Engineer: The target is guanylate kinase from an archaeon, and the sequence may be only one domain of it. The binder is a nanobody, and both chains are numbered sequentially from the first residue shown.
Target: MKNGKLILIIGPTCSGKTVITNYILHNRKNTSRAVSYTTRSPRDSEKNNIDYHFISSDRFNEMINNDEFIEYENVHGNLYGTTKDSFNLINKGKDVIKIIDYKGALKIISLGIKCTSIFICPKDKDIAIKRIKDRGDNDVISRLKSFDDEMLHKNDFDYLIYNDDSTDINFIINKVIKIIDS
Starting nanobody: QVQLQESGGGLVQAGGSLRLSCAASGGTFRRLVMGWFRQAPGKEREFVAASVGVVDLTYYADSVRGRFTISRDNAKNTVYLEMNSLKPEDTAVYYCAATPGESSDIDSPSSYQFWGQGTQVTVSS

Here is the predicted structure of the unmutated complex.
């Protein structure tokens, strides 16, 4: 049995990564998501163990001390991490999609794992910046800096896809599926 | 510096089995990508199998998938290649290779920083 594929979905906040990933998971056989651990509180639309493993800072630090992560990063004042067992289904022929920031993605790539990396971002970043400000988070400056940092890496991955408000989401989803199946 | 030493090669009849070992010293073994390559006379060195130790993933060339198994023993700093259902075309010098995992192109010899001396495997018909 051939190994499954690892697909990394990278890009700044508000780029549509979750919507695109959820569509693919719902409509594509033999595909799962590698869910990150985070210390961030869930948003109203998010579910534990589906969107993230939402855990306390104390539990996250315990996992660090137990050497359970292959990578973890501080993003917007919250920790995000990928455990050593996140990709085991690949050995069983299952495709795995991982939504991750650029730092985590580069770390995963550096491990020698065969993967396809897809950067998704808006072409009109003024709208994305406005959405960050409009959310009213306490760390708006930090989030804008993180957005800018992520955008500097848009050309560092295998594929670049623009997802603007005028773009038909079905076109983007079909493009991602063609990349995965290529 | 990582040093690699292969063992377990030899002569075997077609359909038989061999297990190669590669002992590693130096470096942090569990974080290394470990690979097996082979080179038949007059041919280029070709990928056989790889193990990405940190995430416990294994990869195989199509010609050996289902017949060969790569595995690790982290306590002994040793990677193994269990070769079953051997064919005359498996005859080659087998090389162990290692890299700190700074490359995603694990089936290319150029991705590996450290190499063993090789061990001969000969499969008679």
The structures and outcomes discussed here are all computed by a prediction model, not measured, and real binding may differ.
Trial 1 makes one change in the binder's CDR3, E102→G. What happens?

Analyst: The variant is expected to be a stronger binder than the starting design, by a plain margin, so it becomes the parent sequence. Before the change, E102 pairs backbone to backbone with the target's S110, and the neighbouring G101 does the same with the target's L111. Both bonds are lost, and G102 only lightly touches I109, S110 and G112. In return, the binder's S104 now packs against the target's K114. The contacts don't fully account for the gain; perhaps a tiny residue lets the loop settle more easily here.

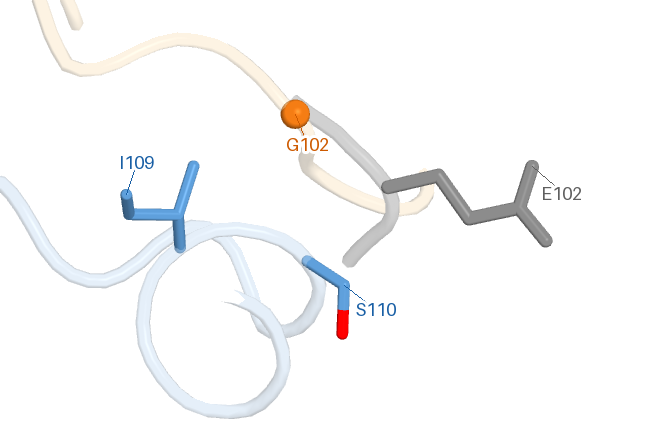
Close-up of E102→G, with the old side chain in gray, the new one in orange and the target's I109 and S110 in blue. These views use one predicted model apiece and draw its polar contacts as dashes; the discussion ignores those that don't recur across predictions.

Engineer: Trial 2 pairs Y59→Q in CDR2 with S104→L in CDR3. How does it compare with the parent sequence?

Analyst: Predicted affinity falls sharply, and neither change is kept. In the parent sequence, Y59 and S104 both pack against the target's K114. With both replaced, the model finds no binding pose it trusts, so the new contacts can't be read. Glutamine lacks tyrosine's aromatic ring, which may matter beside K114, but the trial can't divide the blame between the two changes.

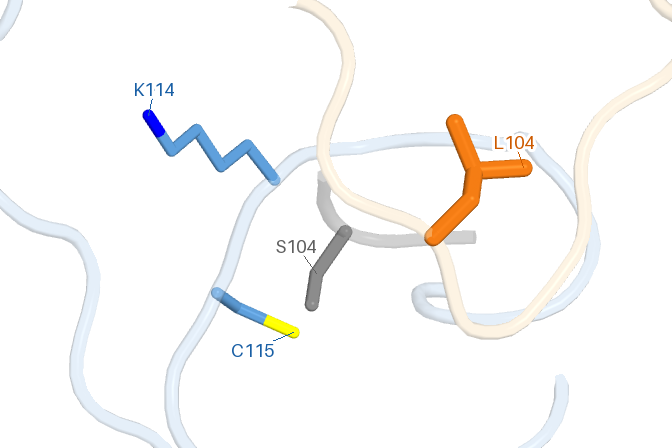
Close-up of S104→L, laid onto the earlier design's pose, with the target's K114 and C115.

Engineer: Trial 3 stays in CDR2, with L57→P and Y59→F together. What is the outcome?

Analyst: This variant is expected to be a much weaker binder, and the parent sequence stands. There, L57 packs against the target's F87 and I90, while Y59 rests on K114. The variant has no dependable pose to compare. Phenylalanine keeps the ring at 59 but loses the polar hydroxyl, and proline is a smaller side chain than leucine for the greasy patch. Either loss could contribute.

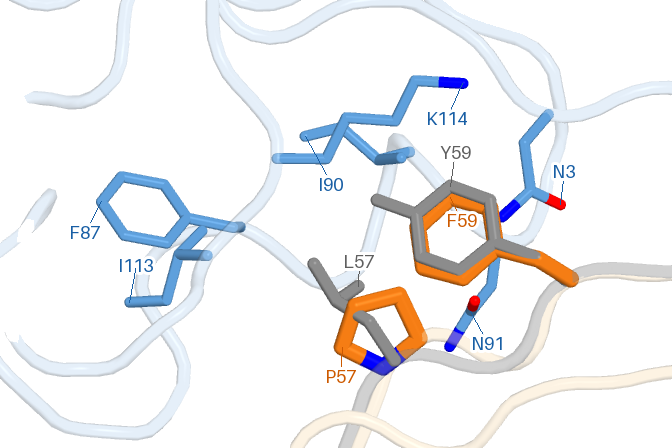
Close-up of L57→P and Y59→F, laid onto the earlier design's pose, with the target's N3, F87, I90, N91, I113 and K114.

Engineer: Trial 4 changes V33→I in CDR1 and V55→F in CDR2. Does the pair help or hurt?

Analyst: It hurts: predicted affinity falls, plainly though not drastically, and the parent sequence is unchanged. V33 makes slight contact with the target's L111 and G112, and V55 packs against I70 and I113. No trustworthy pose emerges for the variant. Both new side chains are greasy like the old ones but larger, so a shortage of room is a reasonable inference.

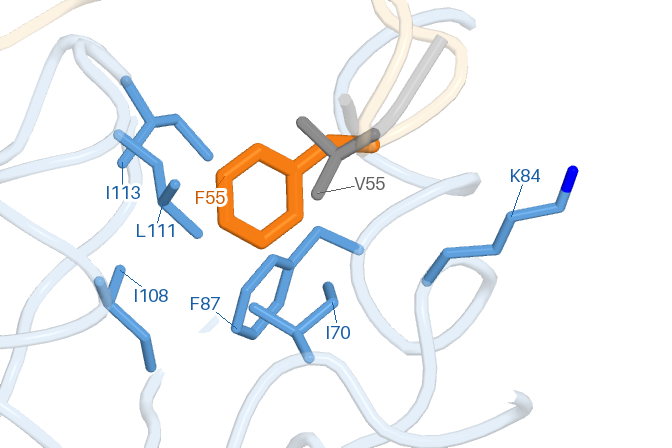
Close-up of V55→F, with the target's I70, K84, F87, I108, L111 and I113.

Engineer: Trial 5 combines V33→E in CDR1 with L57→I in CDR2. Where does that land?

Analyst: Much lower: the variant is expected to be a far weaker binder, and it is dropped. V33 lies near the target's L111 and G112, and L57 against F87 and I90. Again the model commits to no pose. Glutamate would bring a negative charge to a spot with no positive partner among its contacts, which probably costs something, but the effect of isoleucine can't be separated here.

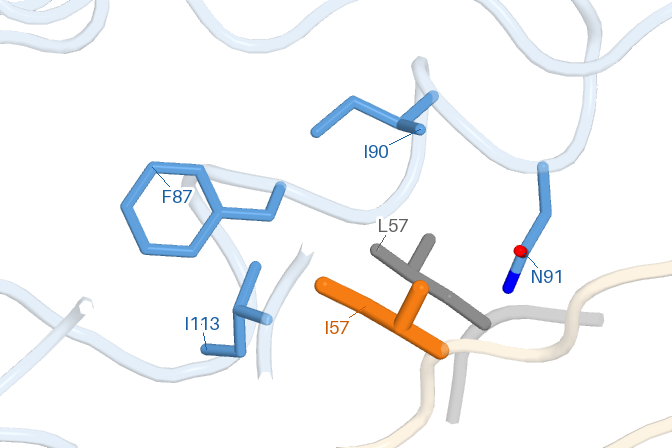
Close-up of L57→I, with the target's F87, I90, N91 and I113.

Engineer: Trial 6 makes V52→N in CDR2 and D105→K in CDR3. What do the predictions say?

Analyst: Predicted affinity rises by a large step, and both changes join the parent sequence. V52 only grazes the target's L111, G112 and I113, whereas the side chain of N52 hydrogen-bonds to the backbone of L111 and G112. D105 has no steady contact; K105 comes lightly against the target's D158, its opposite charge. Elsewhere, Y59's side chain gains a bond to the backbone of K114, and R65, in the framework, bonds to and packs on N3. L57 loses I90, and S104 loses K114. The new polar partners likely help, though the trial doesn't show which change matters more.

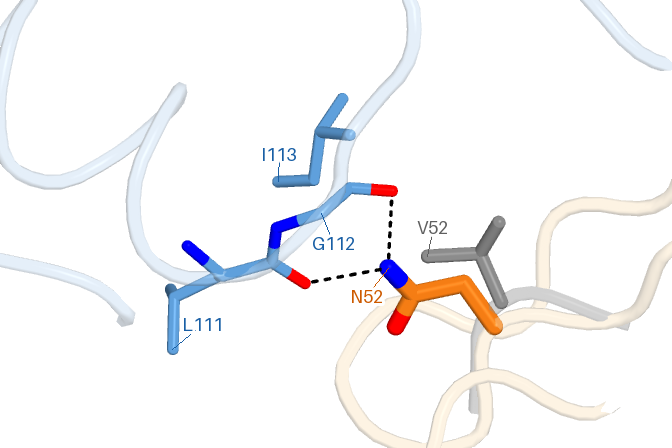
Close-up of V52→N, with the target's L111, G112 and I113.

Engineer: Trial 7 returns to CDR2 with V55→W and Y59→L. How does the new parent sequence take it?

Analyst: Badly, by the model's estimate: a much weaker binder is expected, and neither change is kept. V55 packs on the target's I70 and I113. Y59 packs on K114 and also bonds to its backbone through the side chain. The variant's pose is too uncertain to read. Leucine can't make that side-chain hydrogen bond, and tryptophan is far bulkier than valine, so both may contribute.

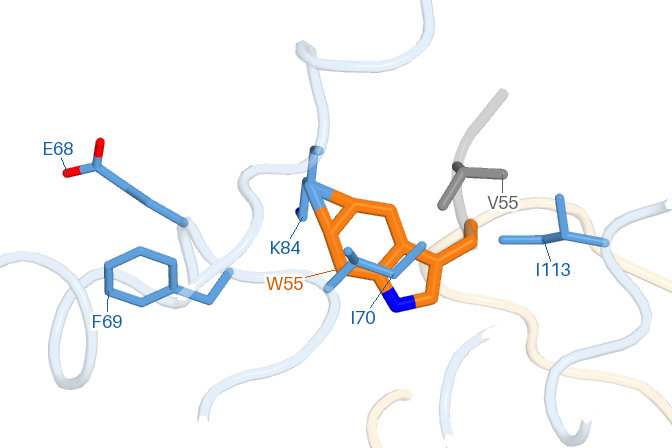
Close-up of V55→W, with the target's E68, F69, I70, K84 and I113.

Engineer: Trial 8 is a single change late in CDR3, Y112→M. Does it matter?

Analyst: Hardly: predicted affinity stays about level, and the parent sequence keeps its tyrosine. Neither Y112 nor M112 has a steady contact with the target, which fits the flat result. The one difference is a new backbone-to-backbone hydrogen bond between the binder's S104 and the target's C115, and it brings no visible benefit.

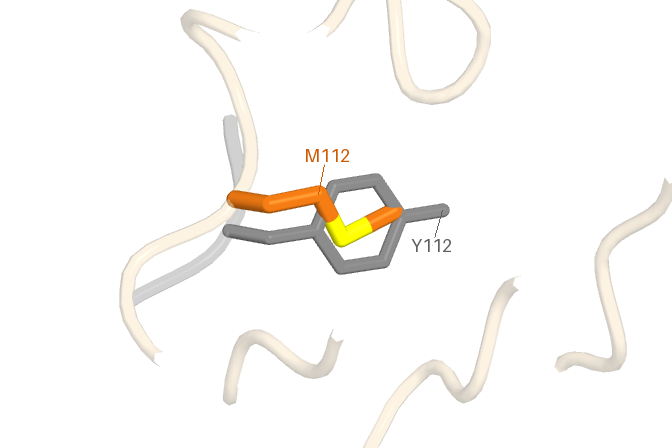
Close-up of Y112→M, where no target residue is close enough to be drawn.

Engineer: Trial 9 puts two greasy side chains into CDR3, G101→V and S103→I. What follows?

Analyst: A steep drop in predicted affinity, so the parent sequence holds. G101 lightly touches the target's S110, L111 and G112, but V101 reaches only L111. S103 brushes I109, G112 and I113, but I103 keeps only G112. Away from the changes, V33 no longer packs on G112, N52 loses its bond to G112's backbone, and Y59 loses its bond to K114's backbone. New contacts, including L57 on I90, don't make up for this. The added bulk probably disturbs a close fit, though the two changes can't be told apart.

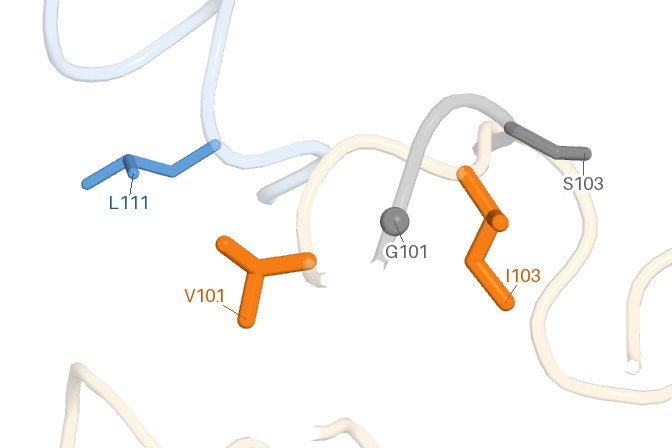
Close-up of G101→V and S103→I, with the old binder laid onto the new pose and the target's L111.

Engineer: Trial 10 tries Y59→W in CDR2 with I106→D in CDR3. Better or worse?

Analyst: Far worse, as modelled, and both changes are discarded. Y59 makes its packing contact and side-chain bond at the target's K114, and I106 packs on G112 and K114. The variant gives no confident arrangement. Aspartate could in principle attract a lysine, but it gives up isoleucine's greasy surface, which may be the greater loss. The tryptophan may share the blame.

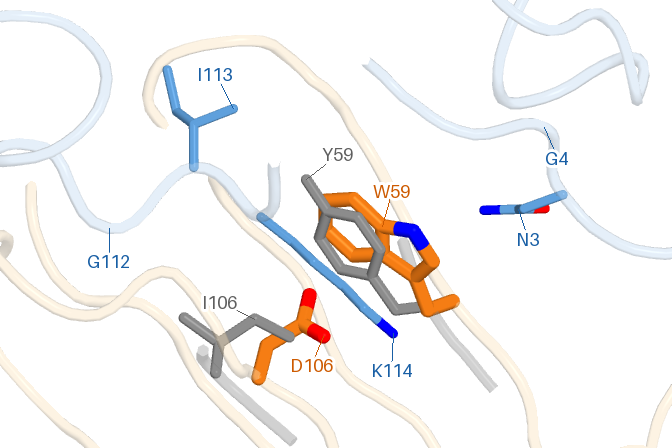
Close-up of Y59→W and I106→D, with the target's N3, G4, G112, I113 and K114.

Engineer: Trial 11 changes D56→P in CDR2 and S108→R in CDR3. What is the verdict?

Analyst: The variant is expected to be a stronger binder, by a plain margin, and both changes enter the parent sequence. The contacts explain little of it. P56 keeps the backbone hydrogen bond that D56 makes to the target's N91, and position 108 has no steady contact before or after. The binder's D107 now packs on K114 instead of forming a salt bridge with it. Credit can't be assigned to either change.

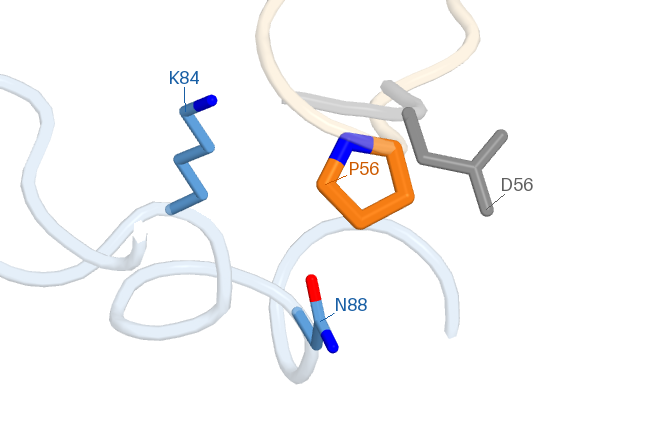
Close-up of D56→P, with the target's K84 and N88.

Engineer: Trial 12 revisits position 101 in CDR3 with a lone change, G101→Y. How does it fare?

Analyst: Predicted affinity falls sharply, and the glycine stays. Y101 touches only the target's S110, while G101 also reaches L111 and G112. At the far edge, Y60 loses its backbone bond to N3, and R65 loses its side-chain bonds to N3 and to the backbone of M1. A new salt bridge from the binder's D62 to K2 doesn't compensate. Since this change stands alone, the loss belongs to it, and the size of tyrosine is the likely cause.

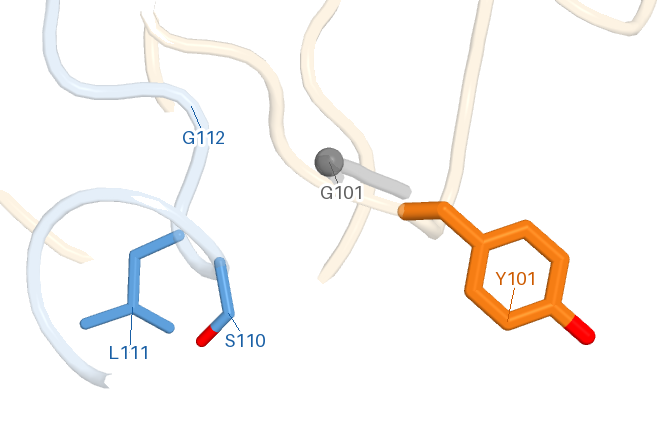
Close-up of G101→Y, with the target's S110, L111 and G112.

Engineer: Trial 13 tests L57→I in CDR2 by itself. Is so small a swap tolerated?

Analyst: Not according to the model, which expects a much weaker binder; the parent sequence keeps leucine. L57 packs firmly on the target's F87, whereas I57 spreads light touches over N3, F87, I90, N91 and I113. R65 again loses its bonds to M1 and N3, despite new salt bridges from D62 to K2 and D107 to K114. The two side chains match in size and polarity, so shape is probably what counts.

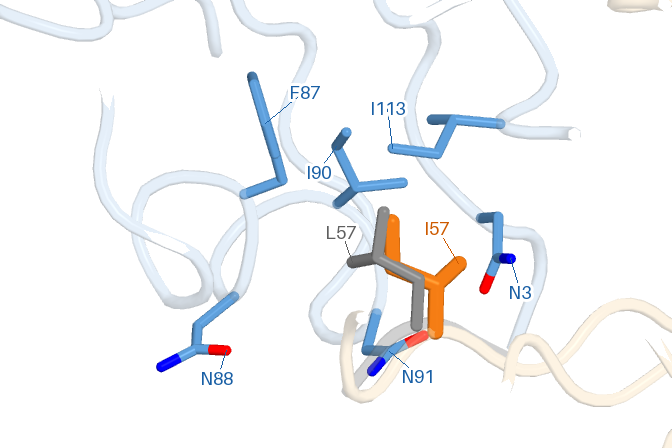
Close-up of L57→I, with the target's N3, F87, N88, I90, N91 and I113.

Engineer: Trial 14 changes neighbours in CDR2, P56→T and L57→F. What is expected?

Analyst: A far weaker binder, so neither is carried forward. T56 loses the backbone bond to the target's N91 and only skims N88 and N91. F57 does pack on F87 and I113, yet V55 lets go of K84. An aromatic ring may be too large for leucine's place, but the change at 56 could be responsible too.

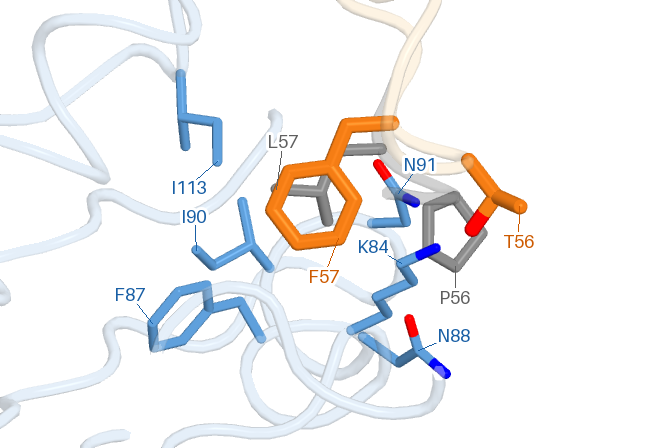
Close-up of P56→T and L57→F, with the target's K84, F87, N88, I90, N91 and I113.

Engineer: Trial 15 pairs P56→D in CDR2 with G102→L in CDR3. And the result?

Analyst: Predicted affinity drops by a large margin, and the parent sequence remains. Local bonds survive: D56 still bonds through its backbone to the target's N91, and L102 still pairs with S110. The losses lie elsewhere, with V55 leaving K84, Y60 leaving N3 and R65 leaving the backbone of M1. D107 regains its salt bridge with K114, to no net benefit. Leucine's bulk at 102 is a plausible cause, not an isolated one.

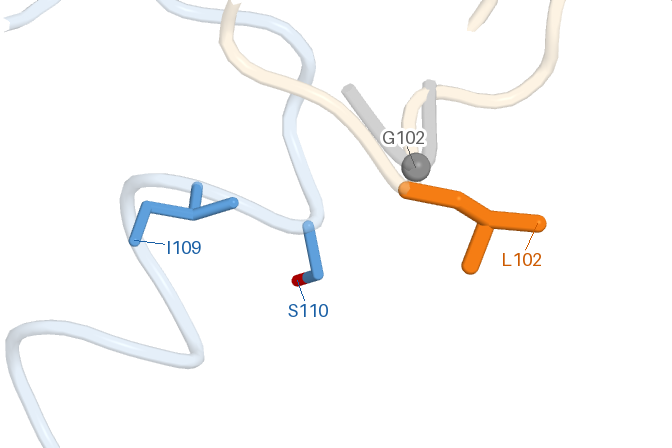
Close-up of G102→L, with the target's I109 and S110.

Engineer: Trial 16 changes S103→N and D107→Q, both in CDR3. Which way does it go?

Analyst: Downward, by a plain amount: a weaker binder is expected, and the changes are not kept. N103 gains a backbone-to-backbone bond with the target's I109, and S104 packs on K114. Meanwhile D107's packing on K114 fades to a light touch from Q107. Glutamine has no negative charge to offer the lysine, which may explain part of the loss.

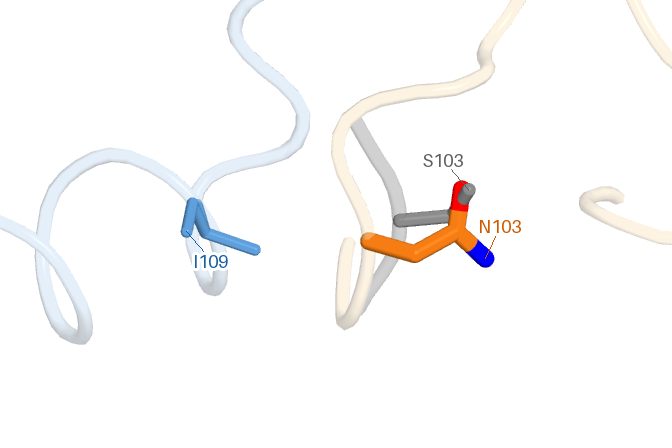
Close-up of S103→N, with the target's I109.

Engineer: Trial 17 makes the single change I106→N in CDR3. What does the model predict?

Analyst: A much weaker binder, so isoleucine stays in the parent sequence. N106 still packs on the target's K114 but no longer on G112. Y59 also loses its side-chain bond to K114's backbone, and R65 stops packing on N3. D107 and D62 form salt bridges with K114 and K2, without rescuing the result. Asparagine's polarity is the likely problem at a spot that uses a greasy side chain.

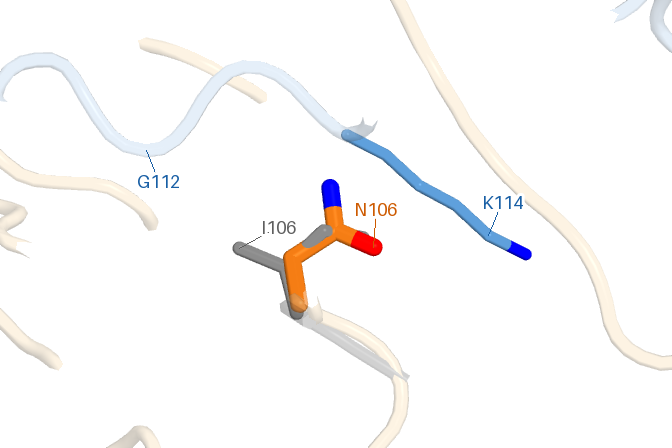
Close-up of I106→N, with the target's G112 and K114.

Engineer: Trial 18 is another single change at 101 in CDR3, G101→E. How does it compare?

Analyst: It is expected to bind far more weakly, and the parent sequence is unchanged. E101 touches only the target's S110. S104 loses its side-chain bond to the backbone of C115, D107 no longer packs on K114, and Y60 loses N3. Glutamate adds both size and charge where glycine has no side chain, and either may be at fault.

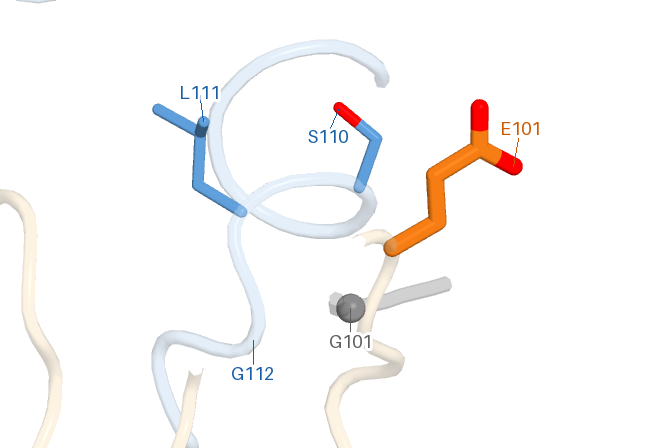
Close-up of G101→E, with the target's S110, L111 and G112.

Engineer: Which design stands best overall?

Analyst: The parent sequence from trial 11, carrying V52→N, D56→P, E102→G, D105→K and S108→R. It is predicted to bind far more strongly than the starting design.
Best design: QVQLQESGGGLVQAGGSLRLSCAASGGTFRRLVMGWFRQAPGKEREFVAASNGVVPLTYYADSVRGRFTISRDNAKNTVYLEMNSLKPEDTAVYYCAATPGGSSKIDRPSSYQFWGQGTQVTVSS

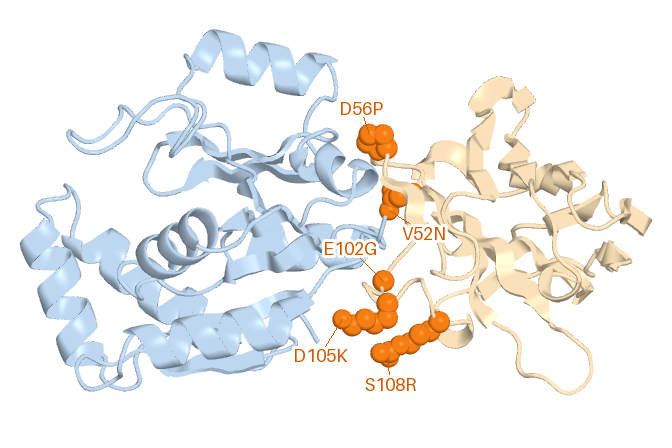
The whole final complex, with the target in pale blue, the binder in pale orange and the side chains that differ from the start as orange spheres.

Engineer: So what does this target want from a binder?

Analyst: The predictions favor a compact greasy core with polar contacts around it. At 57, leucine suits F87: isoleucine fails alone, and proline and phenylalanine fail in pairs. At 106, isoleucine covers G112 and K114; asparagine fails alone, aspartate in a pair. Valine at 55 fits by I70, K84 and I113, and larger aromatics there coincide with losses.

Position 101 wants glycine, since tyrosine and glutamate each do serious harm alone. Glycine also helps at 102. Tyrosine at 59 serves K114 by packing and hydrogen bonding, and all four replacements score poorly, though always beside another change.

For polar contacts, the model favors asparagine at 52 for the backbone of L111 and G112, with lysine at 105 for D158, but they are tested only together. Arginine at 65 holds M1, K2 and N3, and an acid at 107 sits well by K114. Proline at 56 and arginine at 108 also arrive as a pair, for reasons the contacts leave open.

What to avoid is bulk at 101, polar side chains at 106, and any assumption that a new salt bridge repays a lost fit.